Researcher: The surface this nanobody covers is mostly beta strands and adjoining loops, with hydrophobic side chains set among charged ones. It belongs to an RNA-binding protein from Desulfurococcaceae.

The target is: MGFVEVVGKNGILVVRPSVNVREDLIGSLVYDSNLRRLGKIVDIIGRVDDPRIIVKLESRDLASTIRDYNVYYEPVKRKGTRKQGGETQ

The starting binder is: QVQLVESGGALVQPGGSLRLSCAASGFTDDDNSVRWYRQAPGKEREWVAGIIDIIDYLSYEDSVKGRFTISRDDARNTVYLQMNSLKPEDTAVYYCAKRDWSDDTPSKLYWGQGTQVTVSS

How do they meet?

Modeller: The structures and all effects on binding are computed predictions, not measurements. Numbering runs sequentially along each chain, without an antibody scheme.

In the binder's CDR2 loop, I52, I54 and I55 cover a hydrophobic patch that includes target V6, V14, I45 and the target's own I54. Binder R35 in CDR1 and R99 in CDR3 form salt bridges with target D43, while W101 in CDR3 hydrogen bonds to it and rests on target I12, V42 and I54. From the binder's framework, W47 and D62 meet target R47.

Researcher: What happens in the first round, with I52V+I54V+W101F+P106I?

Modeller: This is predicted to diminish binding sharply. The substitutions shrink binder I52, I54 and W101 together and replace a CDR3 proline at the rim. No reliable pose emerges, so lost hydrophobic coverage is only a possible explanation. The start remains the running best.

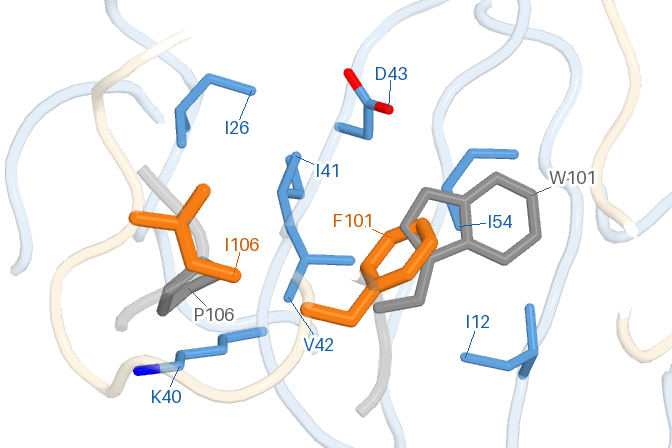
W101F and P106I are shown near target I12, I26, V42 and D43, with old side chains gray, new ones orange and target residues blue. Here and below, any dashes link polar atoms that lie close in one sampled model; the text goes by what most predictions agree on, which may be fewer bonds.

Researcher: And I52V+P106I+S107T?

Modeller: Predicted binding is about the same, so the start stays. The shorter binder V52 keeps target I45 and R52 but loses target I54, while binder Y57 gains a hydrogen bond to target D50. Binder positions 106 and 107 make glancing contact at most, before or after.

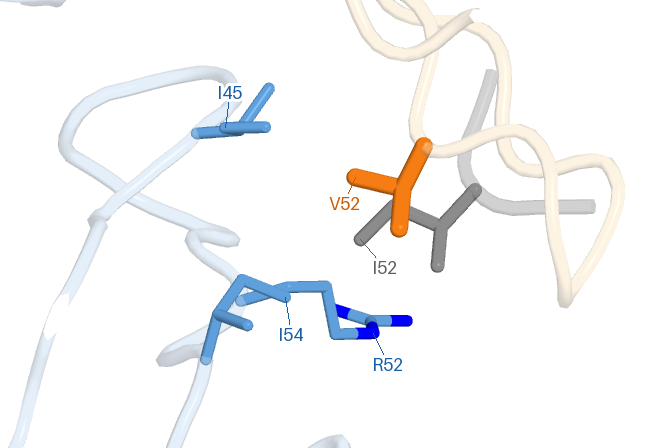
I52V is shown beside target I45, R52 and I54.

Researcher: What about N32S+P106I?

Modeller: The pair is predicted to boost binding and becomes the running best. Neither S32 in CDR1 nor I106 in CDR3 holds a steady contact, but the binder shifts. Its I55 leaves target V6 for G8, K9 and I12, and its I52 lets go of target I45 and R52. The benefit may be indirect, and neither substitution can be singled out.

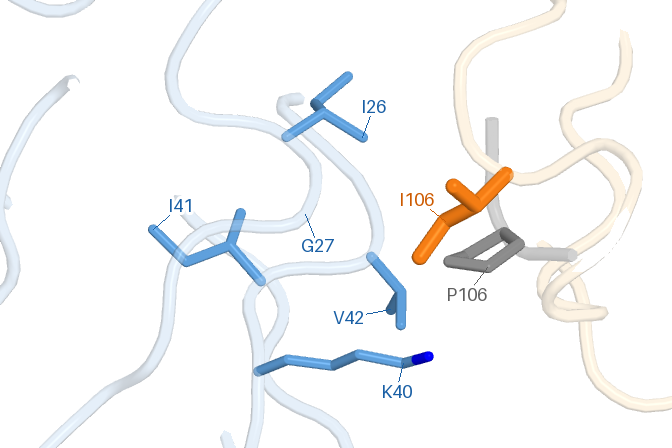
P106I is shown near target I26, K40 and V42.

Researcher: How does S33R+R35Q+I55T+D103S fare on that design?

Modeller: It is predicted to diminish binding greatly, leaving no dependable pose. In the running best, binder S33 hydrogen bonds to target D43, binder R35 pairs with the same acid, and binder D103 pairs with target K40. Disturbing these while making binder I55 more polar could hurt in several ways.

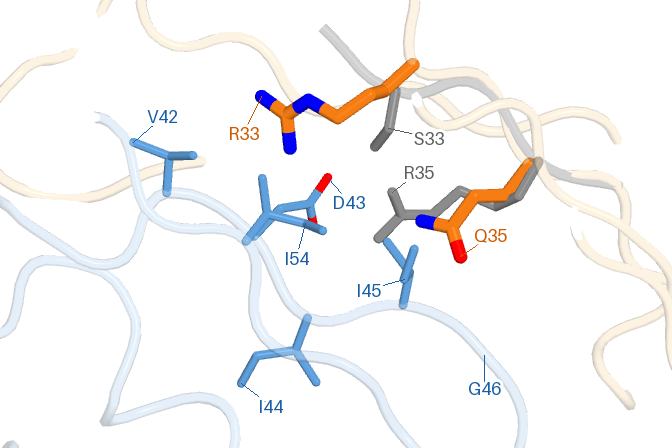
R35Q and S33R are laid onto the earlier pose near target D43, I44 and I45.

Researcher: What does S33R+I54M+Y57F+R99F do?

Modeller: Predicted binding diminishes steeply, and the binder's placement is uncertain. Binder I54 and Y57 normally lie against target N10 and the hydrophobic patch, respectively. Binder R99 forms salt bridges with target E23 and D43, which phenylalanine cannot do. That is a plausible cost, though S33R is also a suspect.

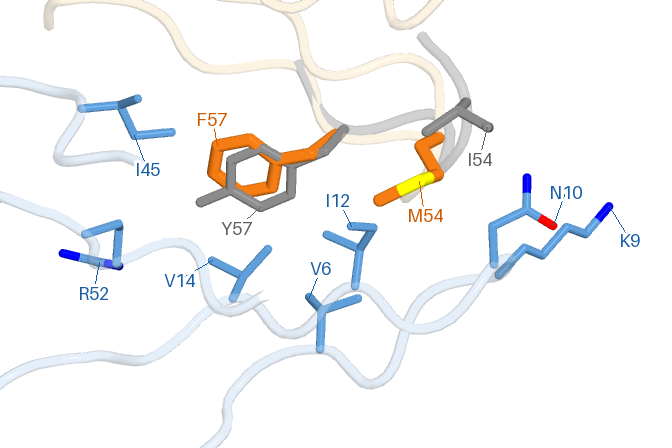
Y57F and I54M are laid onto the earlier pose near target V6, N10, V14 and I45.

Researcher: And S33M+I54L+I55H?

Modeller: These are predicted to diminish binding. Binder M33 trades the hydrogen bond to target D43 for packing against target D43, I45 and I54. Binder L54 keeps target N10, but binder H55 sits on target V6 instead of G8, K9 and I12. The new packing may not repay what is lost.

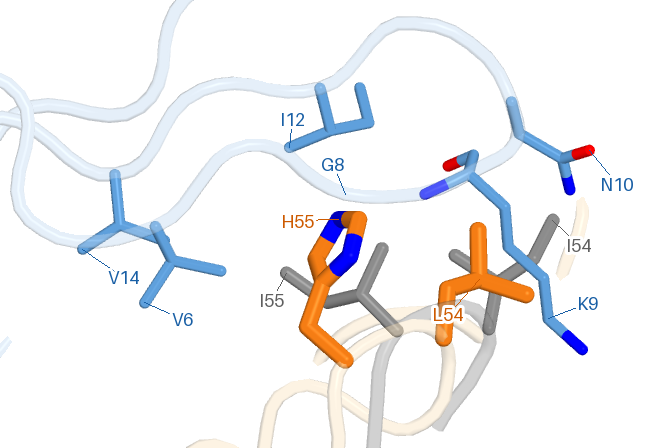
I55H and I54L are shown with target V6, G8, K9, N10 and I12.

Researcher: What comes of V34M+L58K+W101F+S107T?

Modeller: This round is also predicted to diminish binding. Binder F101 keeps the tryptophan's packing partners but, lacking a ring NH, loses the hydrogen bond to target D43. Its backbone bonds to target K56. The other new residues make no lasting contact, and framework E61 loses a salt bridge with target R47. Either polar loss might matter.

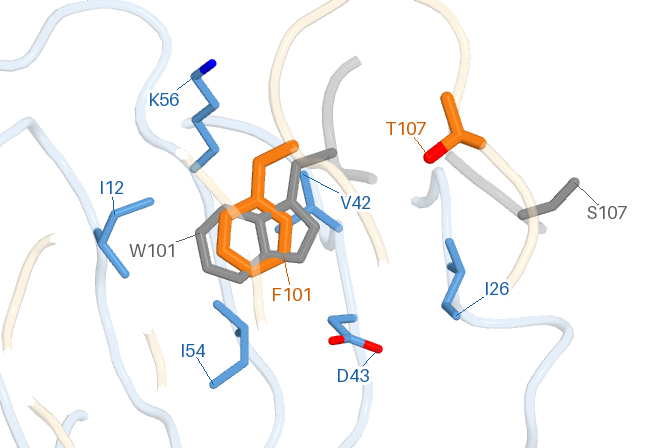
W101F and S107T are shown with target I12, I26, V42, D43 and K56.

Researcher: How about R35Y+I55V?

Modeller: Binding is predicted to diminish severely, with no trustworthy pose. Tyrosine removes the binder's charge at 35 facing target D43, and valine shortens the side chain lying on target G8, K9 and I12. Either could be responsible.

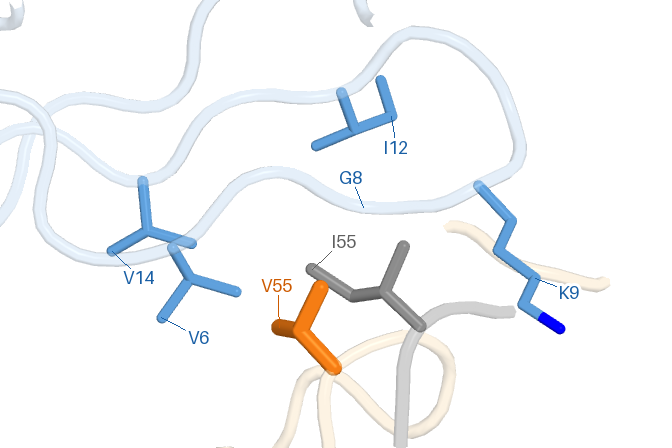
I55V is shown near target G8, K9 and I12.

Researcher: And S33T+S107T+K108P?

Modeller: Predicted binding is essentially unchanged, so none is carried forward. Binder T33 only grazes target I45, whereas serine bonds to target D43, and the new CDR3 residues have no steady partners. As the pose moves, binder I52 exchanges target I54 for I45 and R52, and binder I55 loses target G8 but gains E5. These trades may cancel.

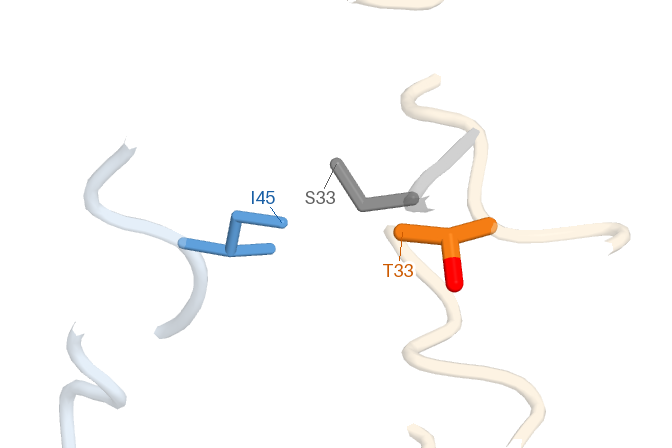
S33T is shown beside target I45, with the old binder laid onto the new pose.

Researcher: What follows from I52S+I55R+D103W+I106W?

Modeller: The set is predicted to diminish binding heavily. It puts polar or charged groups where CDR2 meets target I12 and I54, removes the salt bridge to target K40 and adds bulk to CDR3. Without a reliable pose, these remain only candidate causes.

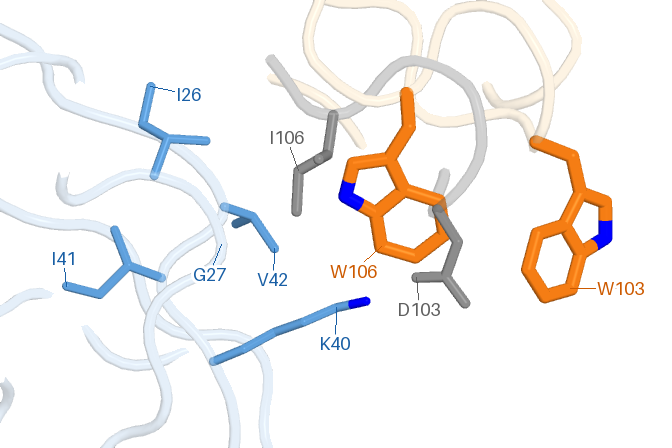
I106W and D103W are laid onto the earlier pose near target I26, K40 and V42.

Researcher: What about I54V+L58I+W101F+I106P?

Modeller: Predicted binding holds about level, and the running best stays. Binder V54 keeps target N10, while binder F101 retains packing on target I12, V42 and D43. The restored proline rests on target I26 and V42, and the CDR3 backbone gains hydrogen bonds to target K40 and K56, perhaps offsetting the lost tryptophan. I54V and W101F also appear in the first round, so their effect seems to depend on context.

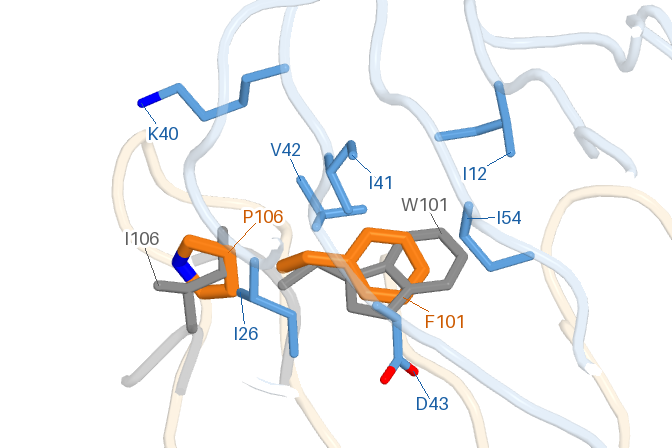
W101F and I106P are shown with target I12, I26, V42 and D43.

Researcher: How does I52V+Y57H+D104Y do?

Modeller: It is predicted to boost binding and becomes the running best. Binder D104 has no steady partner, whereas Y104 lies against target G39, K40, K56, L57 and E58. An aromatic ring can suit the long carbon stems of lysine and glutamate. In the shifted pose, binder H57 hydrogen bonds to target R52 and the backbone of target D50, and binder V52 covers target V14, I45 and R52. The substitutions share the credit.

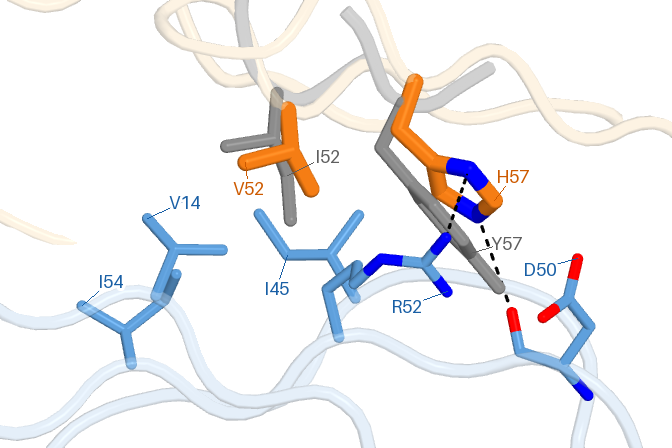
Y57H and I52V are shown near target V14, I45, D50 and R52, with the old binder laid onto the new pose.

Researcher: And S33T+R35S on that design?

Modeller: Together they are predicted to diminish binding sharply. Binder S35 loses the arginine's salt bridge to target D43 and its hydrogen bond to the backbone of target I44. The pose shifts, with binder T33 bonding to target D43 and binder D31 pairing with target K56, but here that apparently does not compensate.

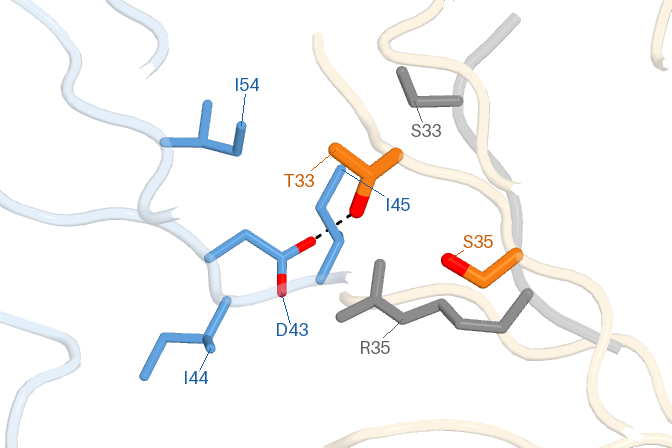
R35S and S33T are shown with target D43, I44 and I45.

Researcher: What does S33T+L58I give?

Modeller: Predicted binding again diminishes greatly. Binder T33 packs against target I45, and binder I58 has no steady contact. Binder H57 loses its hydrogen bond to target D50, and binder W101 its backbone bond to target K56, while binder R99 gains a salt bridge with target E23. These modest changes do not readily explain so large a drop.

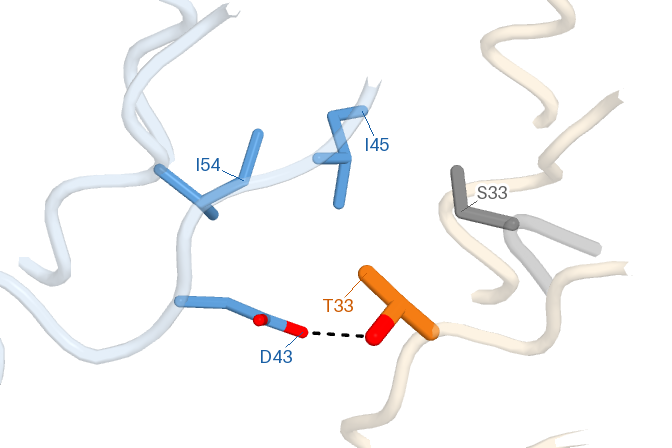
S33T is shown with target D43, I45 and I54.

Researcher: How about H57Y+Y104S?

Modeller: That is predicted to diminish binding. Binder Y57 rests on target I45 and R52 without the histidine's hydrogen bonds, and the small binder S104 merely brushes target K40. This suggests that H57, Y104 or both contribute.

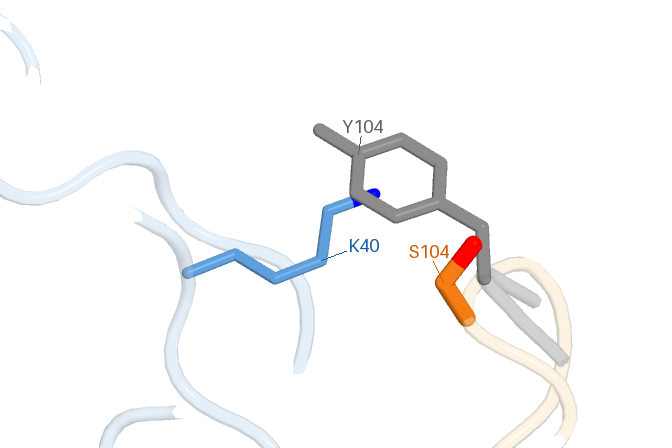
Y104S is shown beside target K40, with the old binder laid onto the new pose.

Researcher: And V52A+Y104N?

Modeller: Binding is predicted to diminish drastically, and no pose is convincing. Alanine offers less surface to target V14 and I45, and asparagine lacks a ring to lay across target K40 and K56. Reduced packing is a reasonable inference.

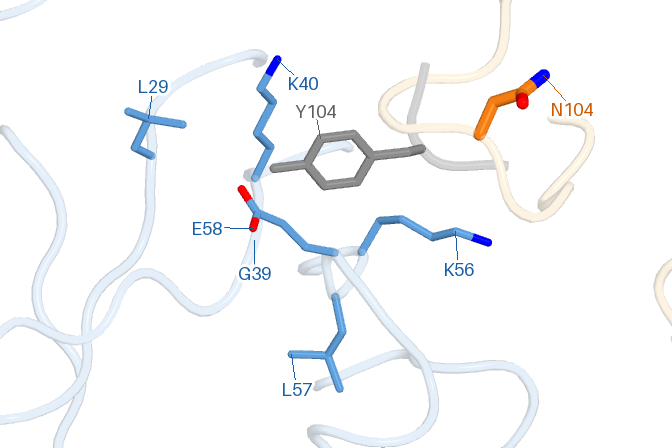
Y104N is shown near target K40, K56, L57 and E58.

Researcher: What happens with S33T+R35S+D53I+L58I?

Modeller: The combination is predicted to boost binding and becomes the running best. Binder S35 gives up the salt bridge to target D43, while binder T33 hydrogen bonds to that acid. As the pose shifts, binder D31 pairs with target K56, binder V52 moves onto target I54, and binder I54 meets target N10.

Neither binder I53 nor I58 has a steady contact. S33T+R35S and S33T+L58I each fare far worse, so D53I may help by altering CDR2's shape or charge, but it is never tested alone. The contacts do not explain the reversal.

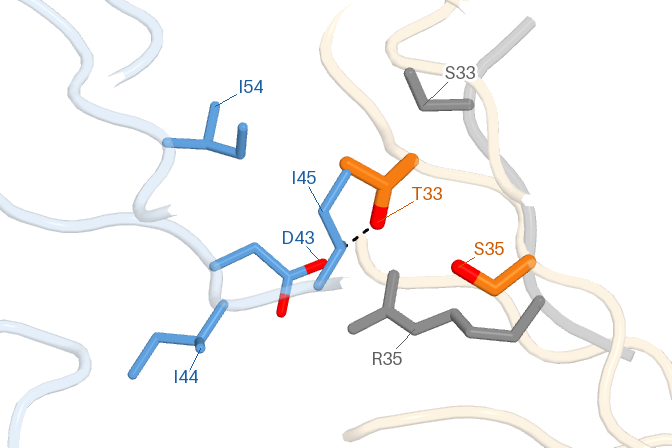
R35S and S33T are shown with target D43, I44, I45 and I54.

Researcher: How does I54D+I55E+R99H fare on that design?

Modeller: It is predicted to diminish binding sharply, with no dependable pose, so the running best stays. Two acids replace the CDR2 isoleucines that cover target G8, K9, N10 and I12, and burying charge against a nonpolar side chain is generally costly. Histidine, shorter than arginine and mostly neutral, is unlikely to keep binder R99's salt bridges with target E23 and D43. Any of these changes could account for the drop.

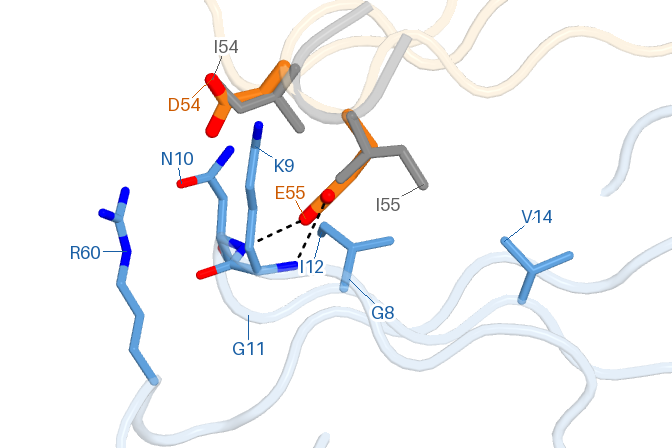
I55E and I54D are shown near target G8, K9, N10 and I12.

Researcher: Which design is best overall?

Modeller: The running best, carrying N32S+S33T+R35S+I52V+D53I+Y57H+L58I+D104Y+P106I. Relative to the start, these are predicted to boost binding greatly, and the modelled interface is confident.

Its sequence is: QVQLVESGGALVQPGGSLRLSCAASGFTDDDSTVSWYRQAPGKEREWVAGIVIIIDHISYEDSVKGRFTISRDDARNTVYLQMNSLKPEDTAVYYCAKRDWSDYTISKLYWGQGTQVTVSS

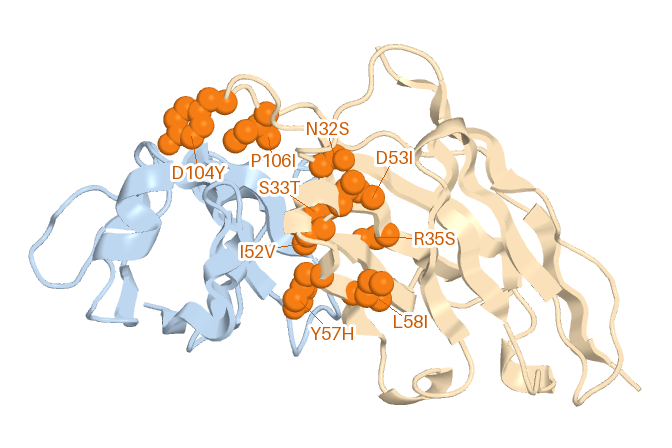
The whole final complex is shown with the target pale blue, the binder pale orange and side chains that differ from the start as orange spheres.

Researcher: What does this target want from a binder?

Modeller: The predictions favor hydrophobic cover over the strands. In the binder's CDR2, that means aliphatic V52, I54 and I55 against target I54 and the stretch from G8 to I12, with binder H57 on target V14. In CDR3, it means an aromatic at 101 over target I12 and V42, tyrosine at 104 across target K40, K56 and E58, and a nonpolar residue at 106 by target I26.

They also favor partners for the target's charges: binder R99 for target E23 and D43, binder D31 for target K56, and binder D62 for target R47, with framework W47 packed alongside. Target D43 takes a further partner, binder R35 or, in the final context, T33.

The predictions disfavor replacing binder I55 or R99, putting a long side chain at 33, or shrinking Y104, although those changes always come with others. Substitutions are best judged in combination, because the same ones can appear in both favored and disfavored designs.